Binder edits against a MutT protein: a residue-by-residue account

The surface covered here belongs to a MutT protein (7,8-dihydro-8-oxoguanine-triphosphatase) from the Parcubacteria group, an enzyme family known for clearing oxidized nucleotides. At its center is an exposed target strand, I68 to I74, flanked by W82 and F85, by the loop residues D75 and P76, by helix residues R130, I133, L134 and M137, and by the chain end around G146 and L147. The surface is mostly greasy, with acidic spots at E70 and D75.

Target sequence: MKEYLGVAAIIVYDRKLLLMLRDNFARRHPGRWALVGGKLEPGENFDAAIRRELKEEIGIVPEQLVEIAEYAHIDPDAAGKWSKFYFSVLTKDEYDKINKGEEGEKIDFFSIEELADLNPVGLILQNPERLEILKKMITTQKPISGL

The binder is a 74-residue minibinder. Its first strand lies along the target strand, with backbone H-bonds from G37, Y39 and K41 to I74, A72 and E70. Its first helix sets M9, I12, L13 and L16 against I74, and the last two also reach P76.

Starting binder sequence: ETKEERELMNLILRMLMKMKAEVKAEHPEDDDLKVTGEYFKSGGEETDTVTVFTEERTYRKVTYKVKDLPEILA

Predicted complex (target, then binder):
């Protein structure tokens, strides 16, 4: 059975977090905000995947892109599915070059105060302890272990 | 894959099976019970966690520190 692997990035500029809105029209679930990222293509390594996803979704690949965590989804009937989380603080030039990806997907930067009302989804954003660590990364604009 | 990684995966799988047995005893009518684990590795043994949960229905979800698993499973 083929393992599905994913990548996601915590992208920060001016103490705000970049999130992407899932398409409202194509899904039953209401538009949900999440970290930028996606699944690996067959034969693709993690670094290639995150760079492809960032290029597709926000039009740029940040110069600073640091792996900060690994996650595994473990099923007793199969090998685990692995994902990697990356971190970057954008330069002004990188921020100015951001463009929205495909039609129907929306990206924006949110302050910590705005996150509560967005109800964003994902392994980090929906876990209270991990969310607090993420908030510290946003305010300090530095990677933090322990997610 | 190192020996330590294999041993860790075996501990996590034992934790999954333990929860599955416990939830099955509480909900014997559920023929589709599935238990899943989510492991986070973030650079420190003291901070590594695994969250073990029932997937299709929300009967149980618990997060453990990986370092505590041997004692819990003893």
């Amino acid at each position: 059975m083929k393992e599905y692997l994913g990548v996601a990035a915590i992208i920060v500029y001016d103490r705000k977090l970049l999130l992407m809105l899932r398409d409202n029209f194509a899904r039953r679930h209401p538009g949900r905000w999440a970290l930028v990222g996606g699944k690996l293509e067959p034969g693709e390594n993690f670094d290639a995947a995150i760079r492809r996803e960032l290029k597709e979704e926000i039009g740029i690949v940040p110069e600073q892109l640091v792996e900060i965590a690994e996650y595994a989804h473990i099923d007793p009937d199969a090998a685990g599915k692995w994902s990697k989380f990356y971190f970057s603080v954008l330069t002004k030039d990188e921020y100015d070059k951001i463009n929205k990806g495909e039609e129907g997907e929306k990206i924006d930067f949110f302050s910590i105060e705005e996150l509560a009302d967005l109800n964003p989804v994902g392994l980090i954003l929906q876990n209270p302890e991990r969310l607090e660590i993420l908030k510290k990364m946003i305010t300090t604009q530095k990677p933090i272990s322990g997610l | 894959e190192t020996k330590e990684e294999r041993e860790l995966m075996n501990l996590i799988l034992r934790m999954l099976m333990k929860m599955k047995a416990e939830v099955k005893a509480e909900h014997p009518e559920d023929d589709d019970l599935k238990v899943t684990g989510e492991y986070f590795k973030s650079g420190g043994e003291e901070t590594d966690t695994v969250t073990v949960f029932t997937e299709e229905r929300t009967y149980r979800k618990v997060t453990y520190k990986v370092k505590d698993l041997p004692e819990i499973l003893a």

Nobody has measured binding here: the structures and the effects of every edit alike come out of a structure prediction model. Each mutant is compared with the baseline, the best design so far, and replaces it only when predicted to be better.

The first mutant carries two edits, L to F at position 16 and F to L at position 40. In the baseline, L16 on the helix packs on I74 and P76, while F40 on the strand packs on Y71, F85, R130 and L147. The pair is predicted to destabilize the complex, and the baseline stays. The model doesn't settle on a placement for this mutant, so its new contacts are unknown, and the pair alone can't say which edit matters.

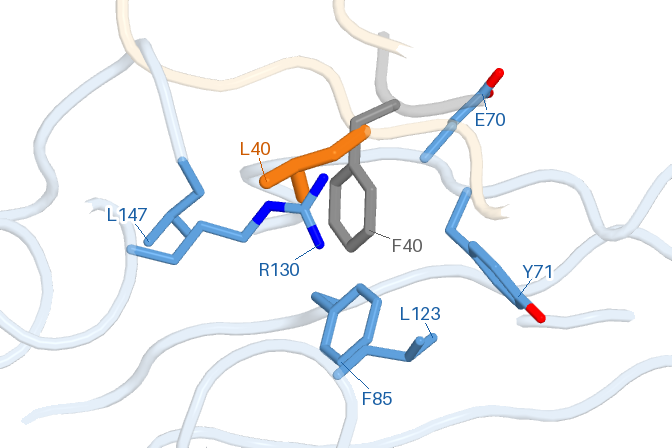
F40L, with the old side chain in gray, the new one in orange and target residues including Y71, F85, R130 and L147 in blue, the mutant being laid onto the earlier pose. In every panel, a dashed line is a polar contact in that particular model; the description keeps to bonds found in a majority of the models.

The next mutant has only the helix edit, L to F at position 16, where leucine touches I74 and P76. It too is predicted to destabilize the complex, so the baseline is kept. Again no reliable placement emerges. Phenylalanine is just as greasy but bulkier, so size is the likelier problem.

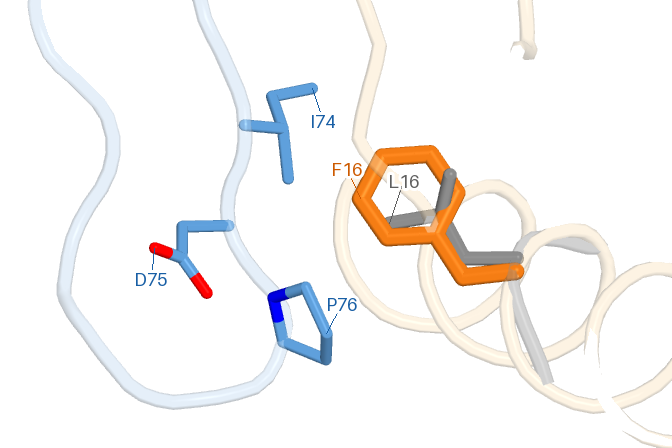
L16F laid onto the earlier pose, with I74, D75 and P76 of the target.

Now the strand edit stands alone: F to L at position 40, replacing a ring that lies against Y71, F85, R130 and L147. The model expects a less stable complex, and the baseline doesn't change. The mutant's contacts can't be read, but leucine lacks the flat aromatic face that suits Y71, F85 and the charged R130, which probably counts against it.

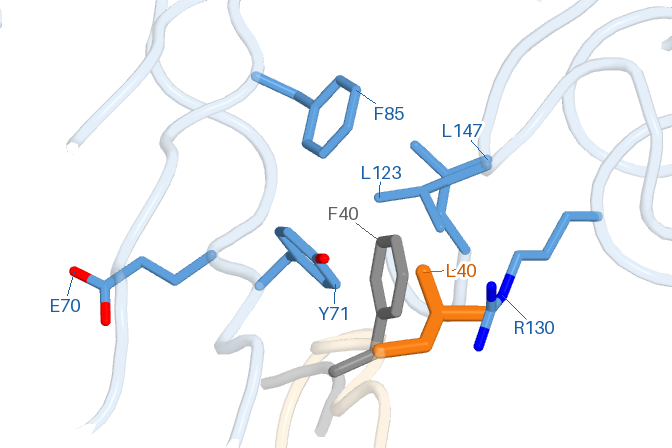
F40L by itself, laid onto the earlier pose near Y71, F85, R130 and L147 of the target.

Another double mutant combines L to E at position 13 with E to Q at position 38. L13 packs on I74 and P76 from the helix; E38, on the strand, H-bonds to Y71 and packs on it. Together the edits are predicted to destabilize the complex, and the baseline remains. With no dependable pose, the shares can't be separated, though a charged side chain facing I74 and P76 is a plausible cost.

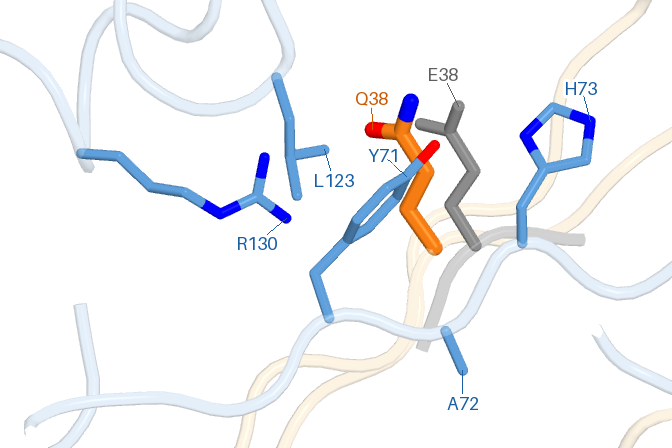
E38Q, with Y71, A72, H73, L123 and R130 of the target.

At position 12, in the middle of the helix, the edit is I to K. The isoleucine packs on I74. This mutant is predicted to destabilize the complex and is dropped. Its placement is uncertain, but the likely reason is simple: a positive charge gains little from a greasy isoleucine partner.

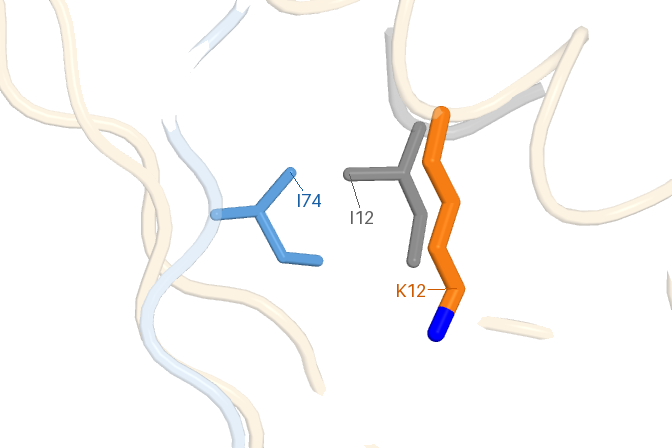
I12K laid onto the earlier pose, beside I74 of the target.

V to L at position 35 comes next. This valine, near the start of the strand, makes only marginal contact with P76. The mutant is predicted to destabilize the complex, so the baseline holds. The change is small and greasy for greasy, no trustworthy pose comes with it, and the known contacts don't explain the loss.

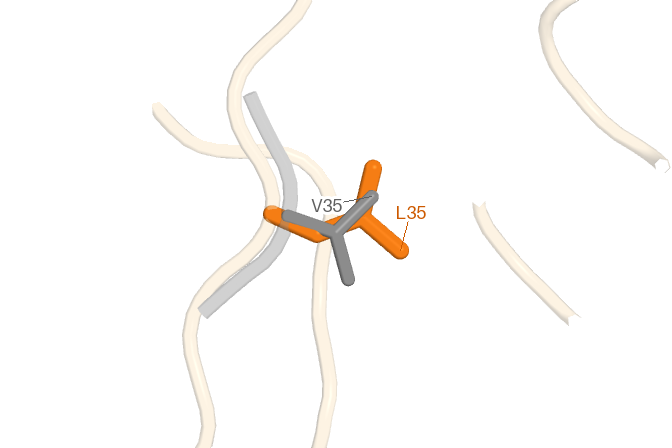
V35L laid onto the earlier pose, with no target residue close enough to be drawn.

Two edits come together in the following mutant: M to V at position 19 and S to Y at position 42. M19, on the helix, has no steady target contact; S42, on the strand, packs on G146 and H-bonds to its backbone. The pair is predicted to stabilize the complex and becomes the new baseline. V19 still touches nothing steadily. Y42 packs on I68, A69, R130, I133, M137 and I144, and its side chain H-bonds to the backbone of R130, while F40 gains I124. The larger buried contact at 42 is the likelier source of the gain, but the pair doesn't prove it.

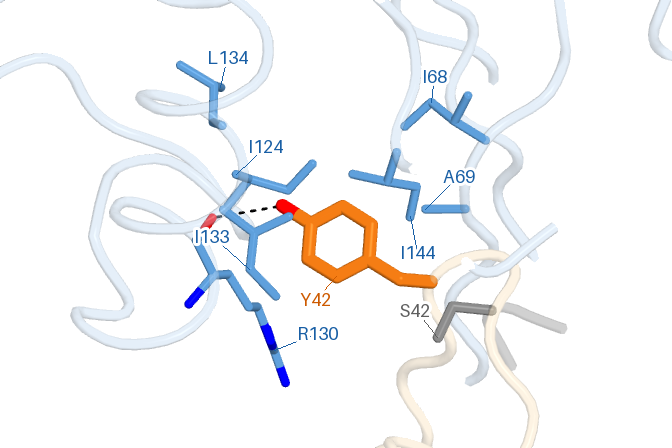
S42Y, with I68, A69, I124, R130, I133, L134 and I144 of the target.

On that baseline, F to Y at position 53 changes a residue of the second strand that has no steady target contact. The model predicts a more stable complex, and this mutant becomes the baseline. Y53 makes only slight contact with H73. Elsewhere, K34 now forms a salt bridge with D75, which may help, but how the edit would cause it isn't clear.

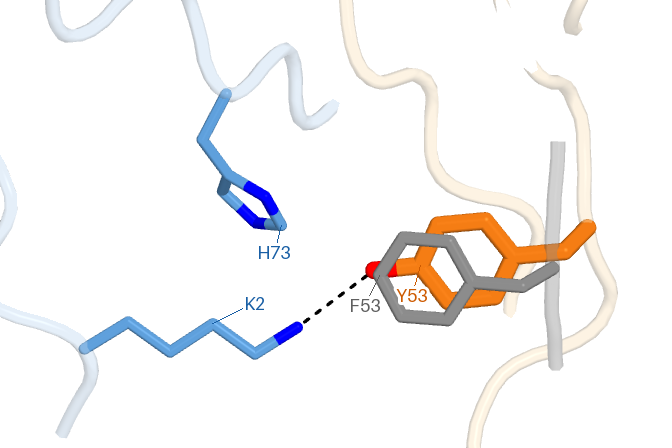
F53Y, with K2 and H73 of the target.

Position 40 is edited again, this time F to S. In the current baseline, F40 packs on Y71, I124 and R130. The mutant is predicted to destabilize the complex strongly, and the baseline is retained. S40 keeps contact with Y71 and H-bonds to R130, but I124 is lost, as is the K34 salt bridge with D75. One polar bond probably can't repay the loss of a large aromatic side chain.

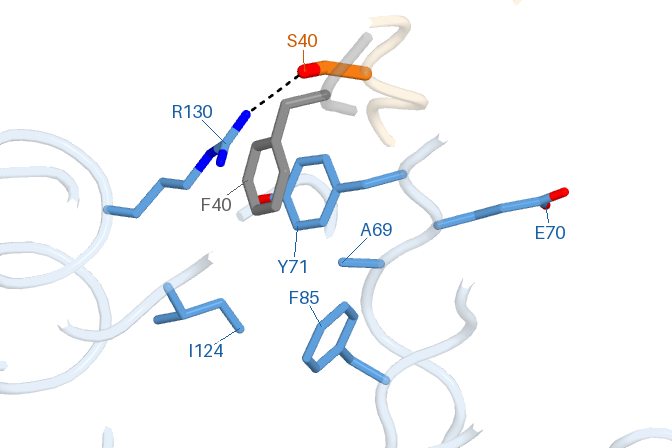
F40S, with A69, E70, Y71, F85, I124 and R130 of the target.

The next mutant pairs M to E at position 17 with K to I at position 34. M17, on the helix, has no steady target contact; K34, at the start of the strand, forms salt bridges with D75 and D77. This pair is predicted to be strongly destabilizing, and the baseline stays. E17 only grazes P76, I34 touches nothing steadily, and K41 picks up packing on E70. Both edits make the binder more negative near an acidic part of the target, a likely reason, though their shares remain unknown.

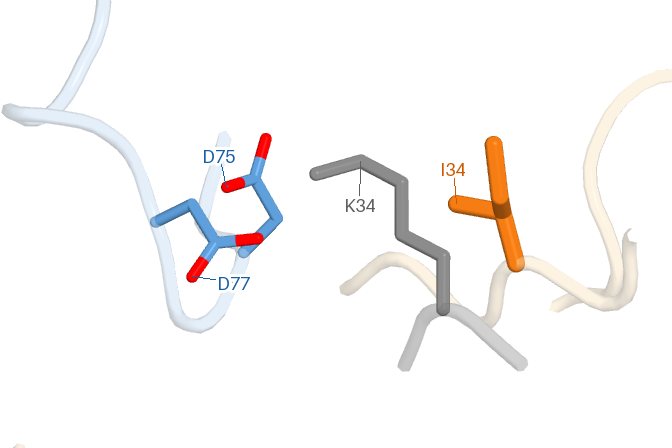
K34I, with D75 and D77 of the target.

L to T at position 16 returns to the helix residue that packs on I74 and P76. It is predicted to destabilize the complex and isn't carried forward. T16 has only faint contact with the same two residues, the K34 salt bridge goes, and the binder's E5 and E55 come near the target's E70 and D75, like charge facing like. Threonine is smaller and more polar, so it probably fills this greasy spot poorly.

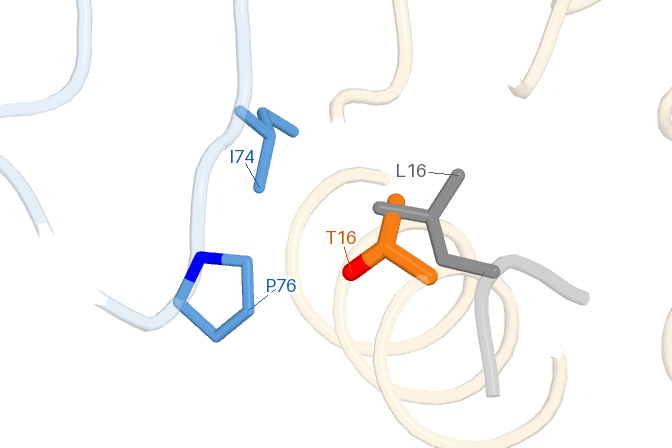
L16T, with I74 and P76 of the target.

At position 39, in the middle of the strand, Y becomes K. The tyrosine packs on A72 and W82, and its backbone H-bonds to A72. A strong destabilization is predicted, leaving the baseline in place. No firm pose is available, but lysine lacks the aromatic ring that lies against W82, which probably costs a good deal.

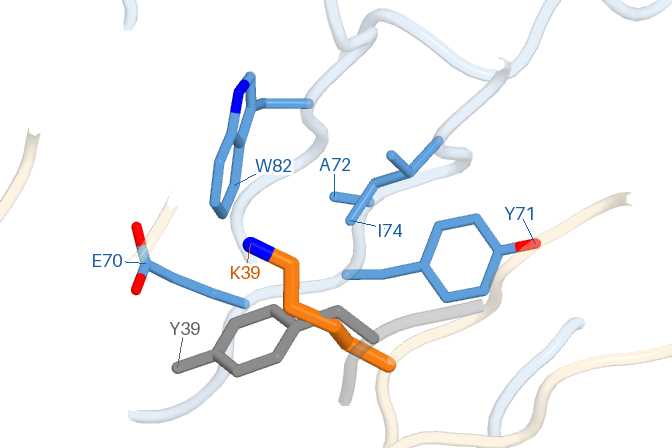
Y39K laid onto the earlier pose, with E70, Y71, A72, I74 and W82 of the target.

Neighboring positions change together in the next mutant: K to E at position 41 and Y to F at position 42. K41 makes a backbone H-bond to E70. Y42 packs on I68, A69, I124, R130, I133, M137 and I144, and H-bonds to the backbone of R130. The pair is predicted to destabilize the complex, so the baseline is unchanged. E41 keeps its backbone bond but puts a negative charge beside E70. F42 keeps most of its greasy contacts, yet loses I124, R130 and the H-bond. Either change could contribute.

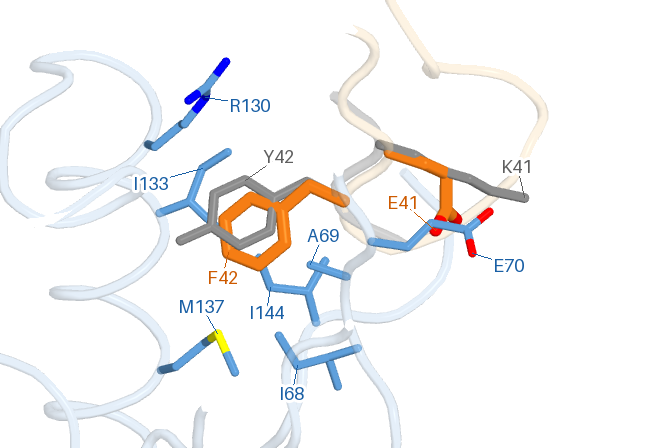
Y42F and K41E, with I68, A69, E70, R130, I133, M137 and I144 of the target.

D to L at position 48 alters a second-strand residue with no steady target contact. This mutant is predicted to stabilize the complex and is the new baseline. L48 still doesn't touch the target. M17 now packs on P76 and the backbone of G44 H-bonds to that of S145, while the K34 salt bridge with D75 is gone. These mixed shifts don't clearly explain the gain.

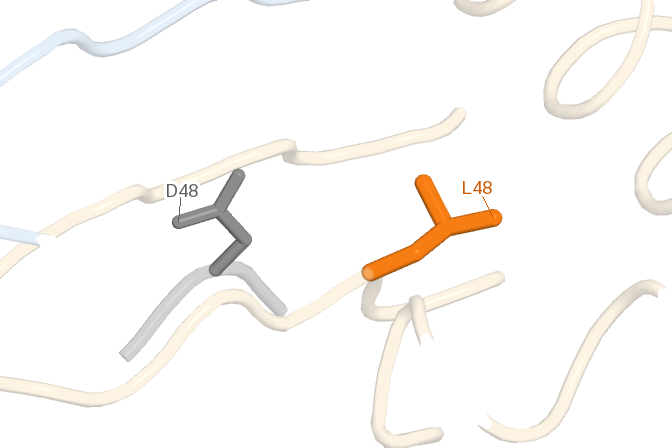
D48L, with the old binder laid onto the new pose and no target residue close enough to be drawn.

Y to S at position 42 tests that position alone. The tyrosine packs on I68, A69, I124, R130, I133 and M137, and H-bonds to the backbone of R130 and L134. The mutant is predicted to destabilize the complex, and the baseline is kept. S42 packs on G146 and H-bonds to the backbone of I68, G146 and L147; F40 loses E70, and K41 loses G146 and L147. More H-bonds evidently don't make up for the missing bulk and ring.

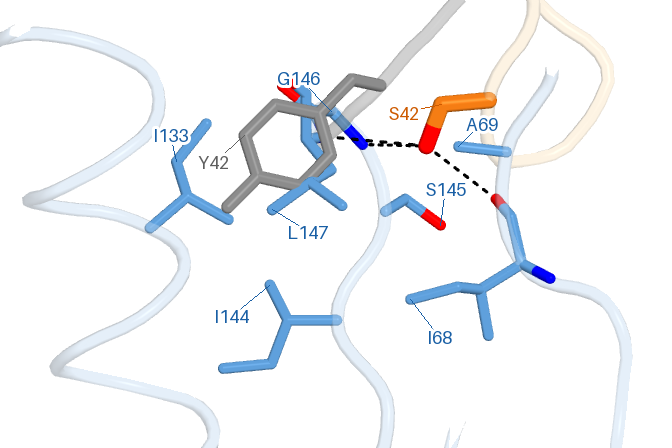
Y42S, with I68, A69, I133, I144, S145, G146 and L147 of the target.

L to I at position 16 is a subtler edit to the residue on I74 and P76. It is predicted to leave the complex about as stable as before, so the baseline isn't replaced. I16 still packs on P76 but not I74, and M17 loses P76. Similar size and greasiness probably account for the near tie.

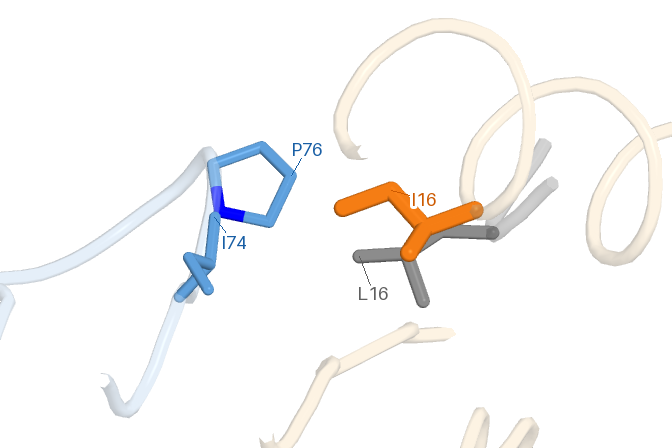
L16I, with I74 and P76 of the target.

The next mutant puts S at both 40 and 42, in place of F and Y. F40 packs on E70, Y71, F85, I124 and R130; Y42 has the contacts just described for the tyrosine. Together they are predicted to destabilize the complex, and the baseline stands. S40 keeps only Y71, and S42 has G146 plus H-bonds to the backbone of G146 and L147. L8 and Y39 gain W82, but E38 loses Y71. Losing two aromatic side chains is the likely cause.

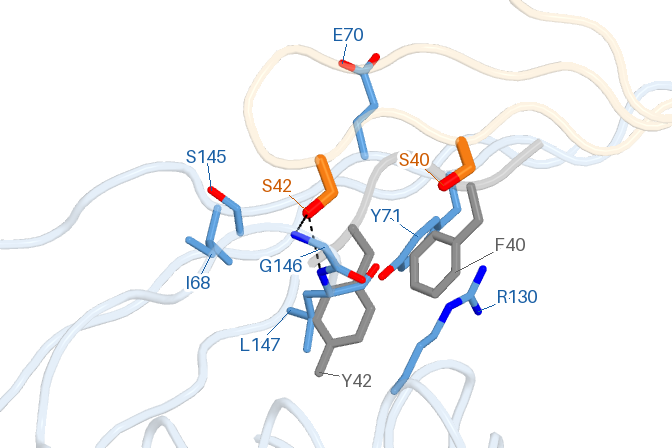
Y42S and F40S, with I68, E70, Y71, R130, S145, G146 and L147 of the target.

The best design overall is therefore the D48L mutant, which carries M19V, S42Y, F53Y and D48L and is predicted to be far more stable in complex than the start.

Final binder sequence: ETKEERELMNLILRMLMKVKAEVKAEHPEDDDLKVTGEYFKYGGEETLTVTVYTEERTYRKVTYKVKDLPEILA

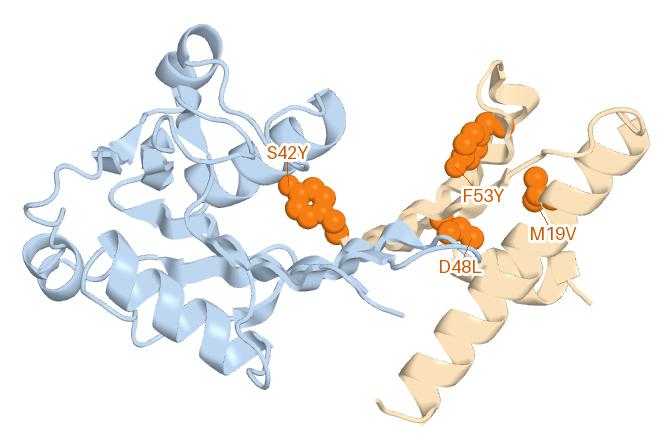
The whole final complex, with the target in pale blue, the binder in pale orange and the side chains that differ from the start as orange spheres.

What the predictions favor is a strand paired with target residues 70 to 74 and carrying large aromatic side chains. Position 40 wants phenylalanine against Y71, F85, I124 and R130; leucine and serine both lose. Position 42 wants tyrosine, which fills the greasy pocket around I68, I133 and M137 and also H-bonds to backbone; serine loses, and phenylalanine was tried only alongside K41E. Position 39 wants tyrosine rather than lysine. On the helix, position 16 suits leucine or isoleucine, not bulkier phenylalanine or more polar threonine, and position 12 should stay greasy against I74. Extra negative charge near E70, D75 and D77 looks unwise, though the edits that added it at 17 and 41 came with others. Lysine at 34 can pair with D75, but the best design does without that bridge. The gains with F53Y and D48L, far from firm target contact, remain unexplained and are poor grounds for a general rule.